# Substitutions in a minibinder against a winged helix-turn-helix transcriptional regulator

The target is a winged helix-turn-helix transcriptional regulator.

Target sequence: MTKIEEVLEYVRSNTHATNKEISEDLKIGDGVVRVYINRLKDKGYIEKVGSEYKVLKEMPVNKSSYKQEIIKEMLEVYMDDFREIKVINEKIRVGELIIRLVDKL

Starting minibinder sequence: SSYLEEQLKFTKKLIKFLKELLKFLEKRVEKAEKKVEEGEDIEENAEEVKNLKKFMKKVRKTLKRLYKKKEELEEEIEAEQ

All structures and binding effects described here come from computation, and none has been measured.

## Step 1. Positions 65 and 68

The binder changes from R to Y at position 65 and K to F at position 68, both in helix 2. R65 forms a salt bridge with target D103 and a hydrogen bond to the backbone of target V102, while K68 lies near the like-charged target K43.

Predicted binding is about the same, so the starting sequence remains the working design. Y65 only grazes target L105, and F68 target K43. Relief of repulsion may offset the lost polar contacts, or neither may matter much.

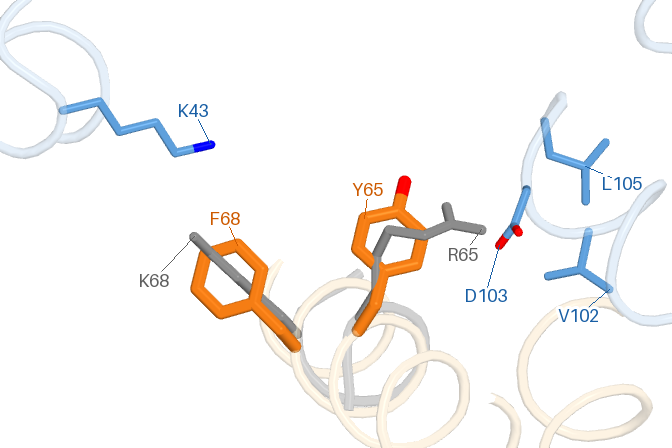
R65Y and K68F near target K43, V102, D103 and L105, with old side chains gray, new ones orange and target residues blue. These views use one predicted model apiece and draw its polar contacts as dashes; some don't hold up in repeat predictions, and the text doesn't count them.

## Step 2. Positions 13 and 59

This step pairs K to Y at position 13, in helix 1, with V to F at position 59, in helix 2. K13 forms a salt bridge with target E76 and touches M79; V59 rests against target I99.

The variant is predicted to bind more weakly and is set aside. Y13 keeps target M79 and hydrogen-bonds to R83, and F59 still meets target I99. The lost salt bridge or the added bulk could be responsible, but the substitutions are not separated.

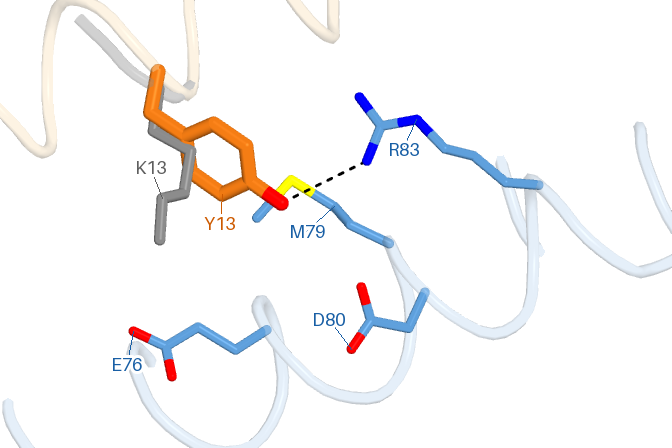
K13Y with target E76, M79, D80 and R83.

## Step 3. Positions 65 and 68

The substitutions are R to K at position 65 and K to I at position 68. They replace the arginine that engages target V102 and D103 and the lysine near target K43.

The modelled interface neither improves nor deteriorates, and the working design stays. K65 only brushes target D103, and I68 has no lasting contact. The arginine's polar contacts appear dispensable, at least when binder K68 is also replaced.

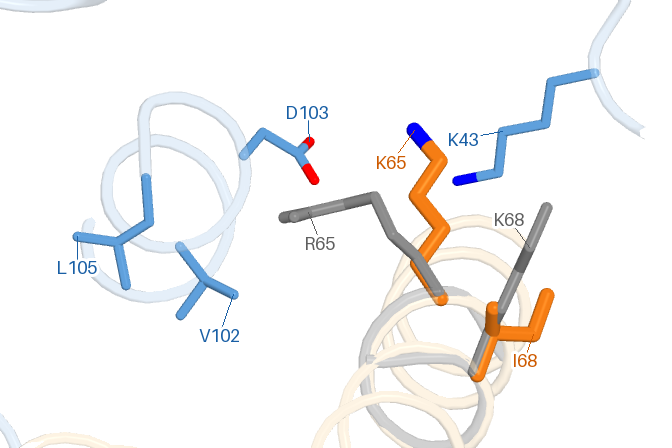
R65K and K68I with target K43, V102, D103 and L105.

## Step 4. Position 79

Near the end of helix 2, A to G at position 79 removes a methyl group that sits against target G31 and V32.

This design is predicted to bind more tightly and becomes the working design. G79 hardly meets those residues, while binder E80 now rests on target V32. Glycine may let the helix end settle differently, although the contacts offer no firm explanation.

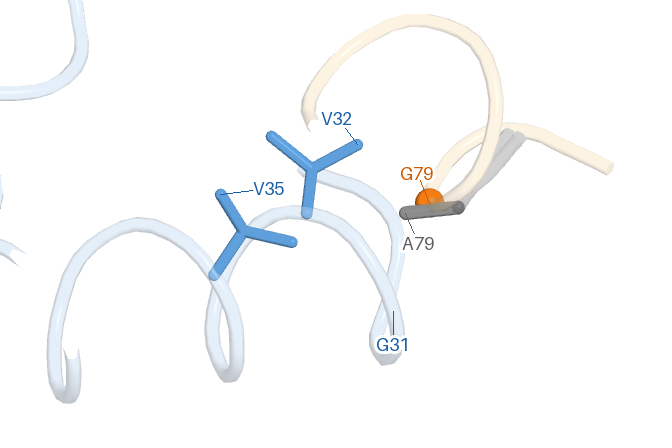
A79G with target G31, V32 and V35.

## Step 5. Positions 17 and 76

F to E at position 17, in helix 1, accompanies E to A at position 76, in helix 2. F17 lies against target M79, F82 and I98. Binder E76 hydrogen-bonds to target Y36 and forms a salt bridge with target R39.

The modelled interface deteriorates sharply, and the pair is dropped. E17 keeps target M79 and pairs with R83 but leaves F82 and I98, and A76 only skims target V32 and V35. Binder E20, L21 and F24 also lose contacts. A charge at a hydrophobic patch is a plausible cause, though this step alone cannot establish it.

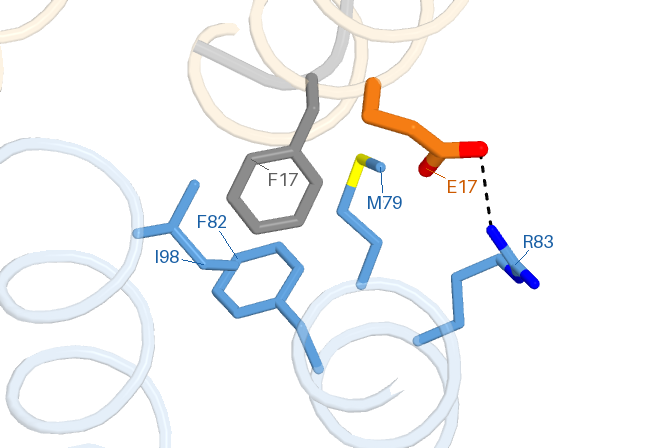
F17E with target M79, F82, R83 and I98.

## Step 6. Position 14

L to V at position 14 shortens a helix 1 side chain that touches target M79 and V102.

Predicted binding is essentially unchanged, and leucine stays. V14 reaches both residues, although binder L18 loses target I99. A smaller hydrophobic group seems sufficient here.

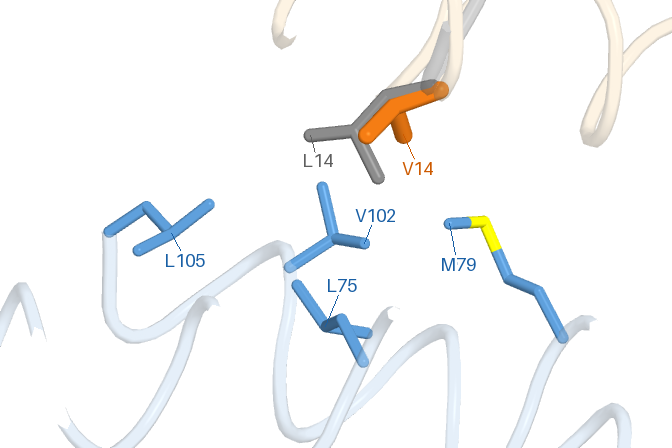
L14V with target L75, M79, V102 and L105.

## Step 7. Position 66

In helix 2, L to Q at position 66 puts a polar amide where leucine leans on target V102.

By the model, the variant is about as likely to bind, and it is not adopted. Q66 scarcely reaches target V102, and contacts shift at binder K13, L18 and T62. The leucine probably contributes little.

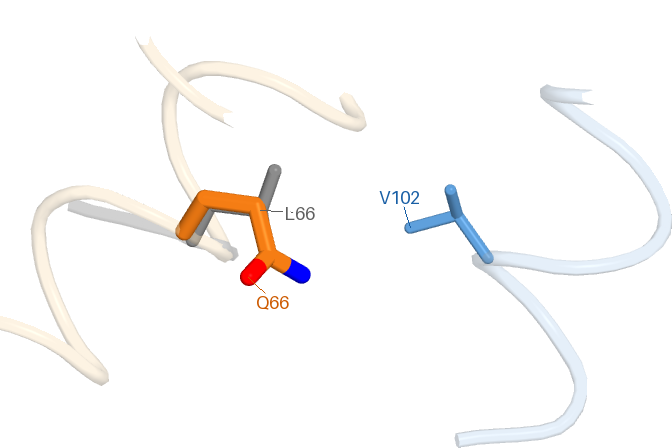
L66Q with target V102.

## Step 8. Position 10

F to W at position 10 enlarges a helix 1 ring that lies on target K72, L75 and E76.

The predicted stability of the complex holds level, so F10 remains. W10 keeps these neighbors and adds target M79. The site evidently has room for a larger ring, but extra contact need not bring a benefit.

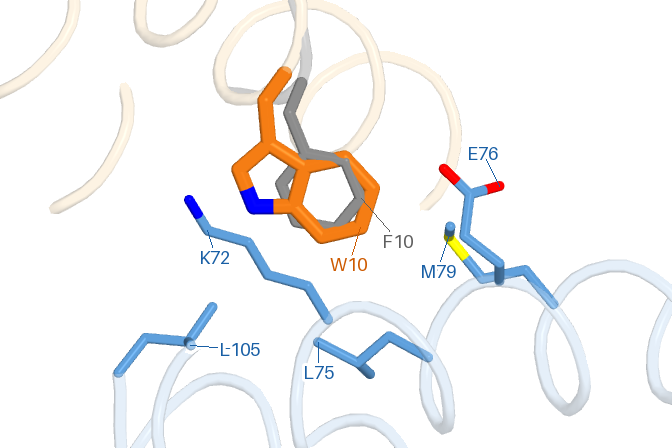
F10W with target K72, L75, E76, M79 and L105.

## Step 9. Position 17

F to Y at position 17 adds a hydroxyl to the ring that contacts target M79, F82 and I98.

The substitution is predicted to destabilize the complex and is discarded. Y17 retains target M79 and hydrogen-bonds to R83, but loses F82 and I98. As with glutamate, the polar group appears to draw the side chain out of the hydrophobic patch, and the new bond does not compensate.

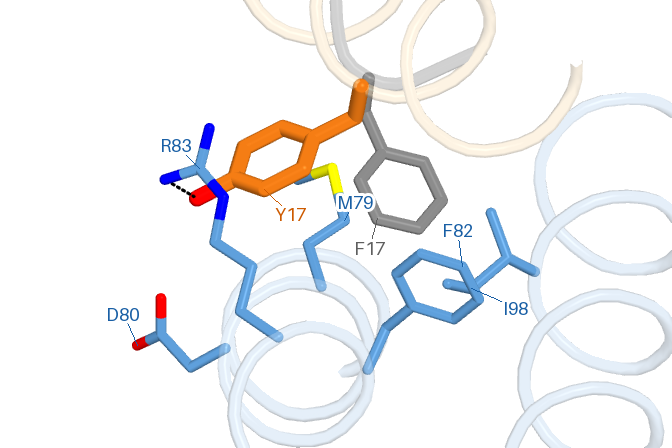
F17Y with target M79, D80, F82, R83 and I98.

## Step 10. Positions 72 and 76

Helix 2 receives E to S at position 72 and E to Q at position 76. Binder E72 forms a salt bridge with target K43 and a backbone hydrogen bond to target R39. Binder E76 hydrogen-bonds to target Y36 and pairs with R39.

The modelled interface improves, and both substitutions join G79 in the working design. Neither new residue holds a steady contact; binder E75 also loses its salt bridge to target R39, and binder E80 leaves target V32. Releasing this secondary patch may let the helices sit better on the main hydrophobic surface. That is an inference, and neither substitution can be credited alone.

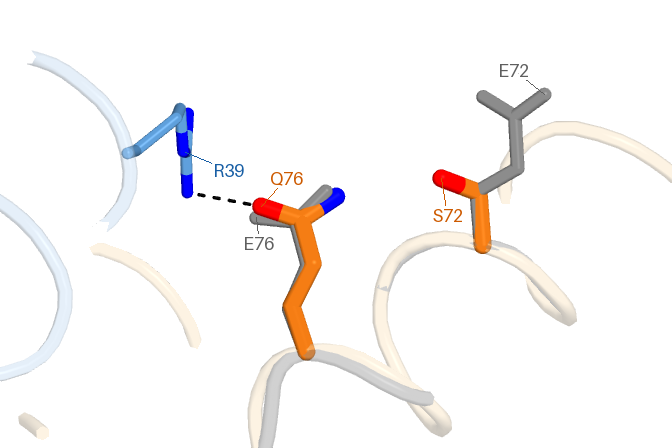
E72S and E76Q with target R39, the old binder superimposed on the new pose.

## Step 11. Position 48

E to F at position 48 replaces a helix 2 residue that has no persistent contact with the target.

The variant is predicted to bind about as tightly and is not kept. F48 and binder L52 both now meet target I92. This added packing may be too peripheral to matter.

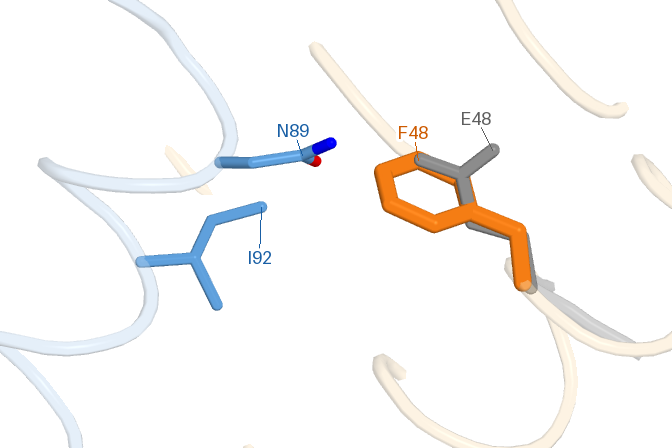
E48F with target N89 and I92.

## Step 12. Position 28

R to E at position 28 reverses the charge of a helix 1 residue resting against target I88.

The model finds no appreciable difference, so arginine stays. E28 touches the same isoleucine, suggesting that the contact uses the side chain's carbon stem regardless of charge.

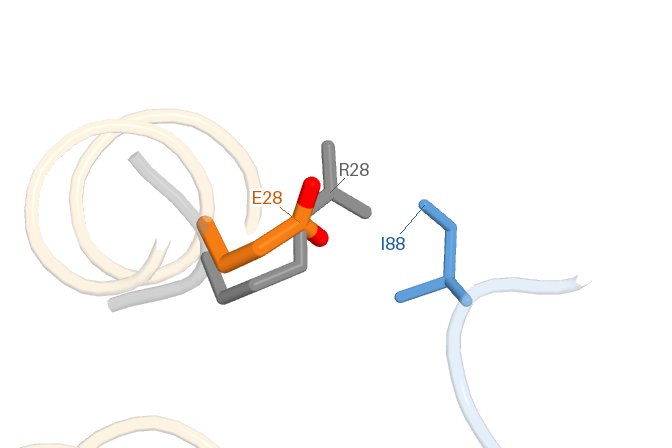
R28E with target I88.

## Step 13. Position 52

In helix 2, L to N at position 52 replaces a leucine that only grazes target I92.

Predicted binding holds steady, and the working design is unchanged. N52 makes the same faint contact, so there was probably little hydrophobic packing to lose.

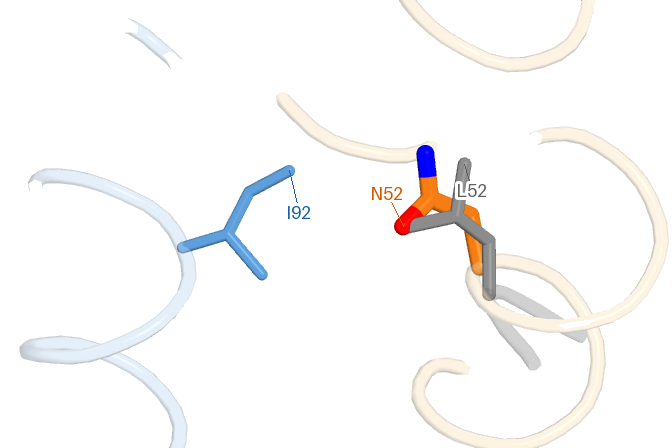
L52N with target I92.

## Step 14. Positions 55 and 59

F to L at position 55 is combined with V to T at position 59. In the working design, F55 covers target G95, E96 and I99, and V59 touches target I99.

The modelled interface is comparable, and neither substitution is retained. L55 keeps target E96 and I99, T59 still meets I99, and binder L52 gains target I92. Threonine's resemblance to valine in shape may help preserve the packing.

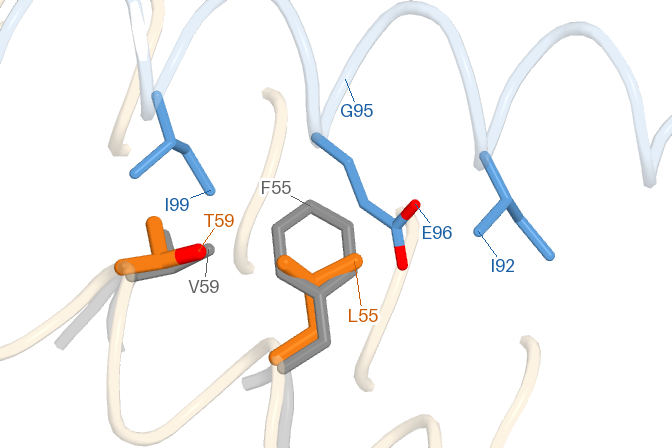
F55L and V59T with target I92, G95, E96 and I99.

## Step 15. Position 55

F to L at position 55 now appears alone, removing the ring that spans target G95, E96 and I99.

By the model, binding is about as likely as before, and F55 stays. L55 retains only target E96. The ring thus seems unnecessary, and T59 was probably not masking a loss in the previous step.

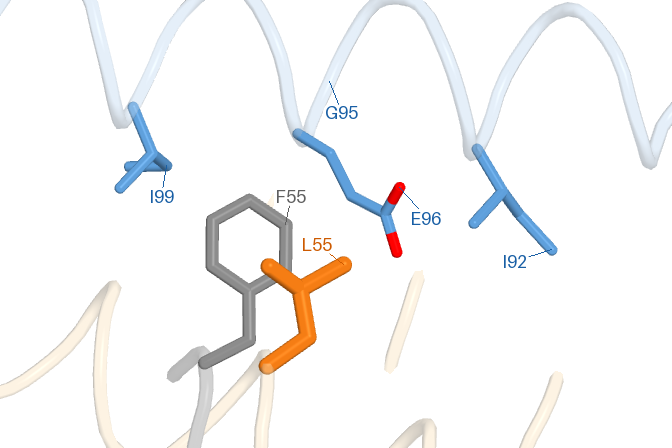
F55L with target I92, G95, E96 and I99.

## Step 16. Position 17

F to E at position 17 is made on its own, exchanging the ring against target M79, F82 and I98 for a carboxylate.

The variant is far less likely to bind, by the model, and is rejected. It cannot be placed reliably on the target, so no new contacts can be described. This substitution suffices for a large predicted loss, probably because it trades hydrophobic packing for a charge that is costly to bury, and it could account for step 5.

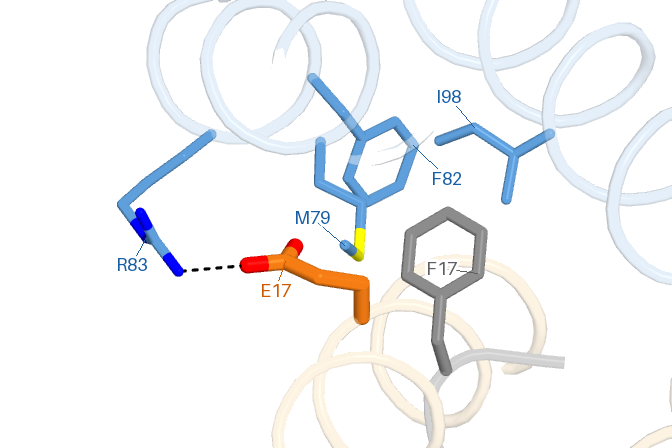
F17E with target M79, F82, R83 and I98.

## Step 17. Positions 13 and 21

Helix 1 takes K to D at position 13 and L to H at position 21. K13 pairs with target E76 and touches M79, while L21 sits among target F82, G95 and I99.

The pair is predicted to destabilize the complex greatly and is not carried forward. No dependable binding arrangement emerges. Aspartate may repel target E76, and histidine may be too polar for the leucine's site, but their shares are unknown.

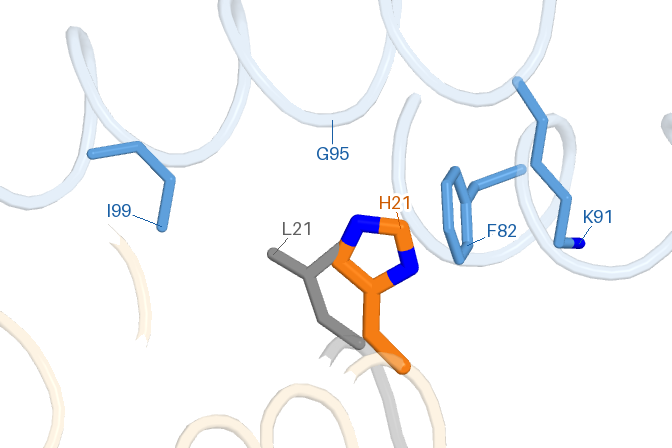
L21H with target F82, K91, G95 and I99.

## Step 18. Position 4

L to P at position 4 alters the beginning of helix 1, where leucine makes no sustained target contact.

Predicted binding is much the same, and L4 remains. P4 likewise stays clear of the target. Proline often disrupts helices, but is probably tolerated this near the first turn.

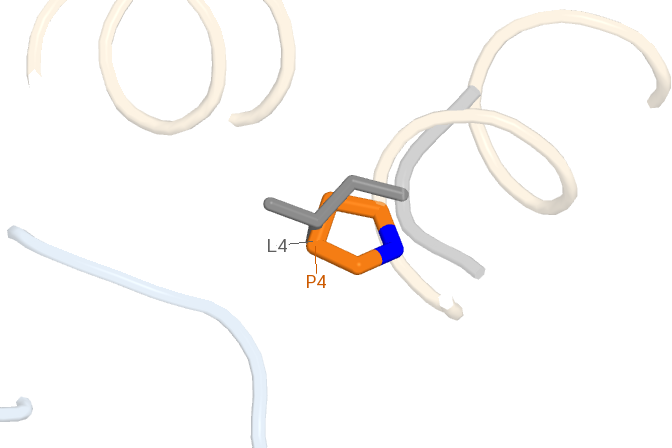
L4P with the old binder superimposed on the new pose and no target residue near enough to draw.

## Step 19. Positions 20 and 80

The substitutions are E to D at position 20, in helix 1, and E to F at position 80, in the terminal loop. E20 forms a salt bridge with target R83, whereas E80 has no stable partner on the target.

The variant is predicted to bind neither more tightly nor more weakly, and the working design stands. Neither new residue holds a target contact. Aspartate is presumably too short for the salt bridge, which appears to contribute little.

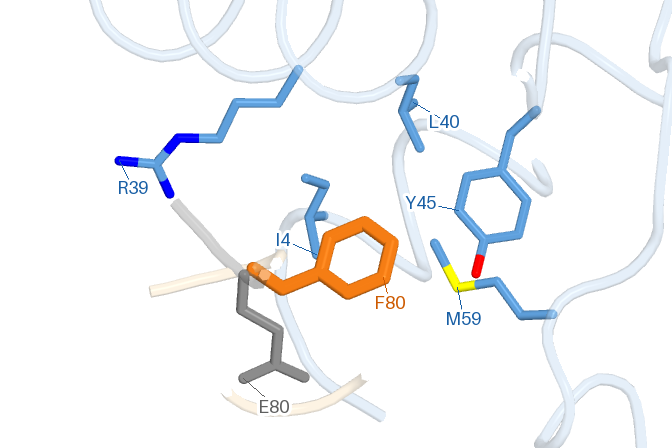
E80F with target I4, R39, L40, Y45 and M59, the old binder superimposed on the new pose.

## The final design and what the target favors

The best design comes from step 10 and carries E to S at position 72, E to Q at position 76 and A to G at position 79. It is predicted to bind much more tightly than the start, with a confidently modelled interface.

Final sequence: SSYLEEQLKFTKKLIKFLKELLKFLEKRVEKAEKKVEEGEDIEENAEEVKNLKKFMKKVRKTLKRLYKKKESLEEQIEGEQ

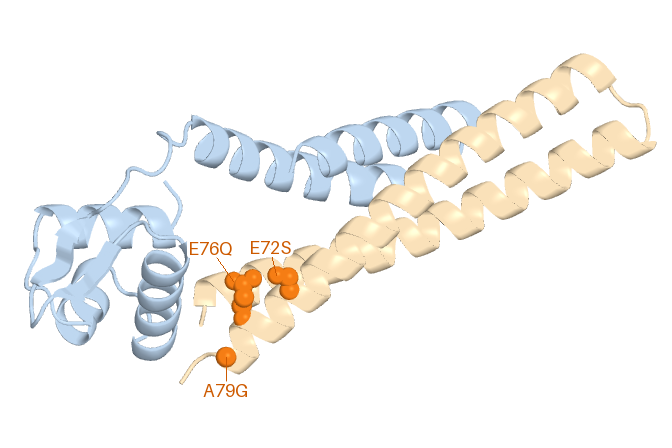
The final complex, with the target pale blue, the binder pale orange and side chains that differ from the start as orange spheres.

The predictions favor a hydrophobic face laid across target M79, F82, I92, I98, I99 and V102. Binder F10, L14, F17, L18, L21 and F24 supply it from helix 1, supported by F55, V59 and T62 from helix 2. Position 17 shows the clearest preference, for phenylalanine over tyrosine or glutamate. Leucine at 21 and lysine at 13, opposite target E76, are also worth keeping, although that evidence comes only from paired substitutions.

Other binder positions are more permissive in the model: 10 accepts a larger aromatic ring, 14 and 55 accept smaller hydrophobic groups, and 28, 52 and 66 accept polar replacements. Salt bridges from positions 20 and 65 appear optional. At the end of helix 2, the predictions favor G79 and the neutral pair S72 and Q76, free of the target patch around R39. They give no reward for merely adding peripheral contacts, and argue most strongly against polar or charged groups in the hydrophobic center.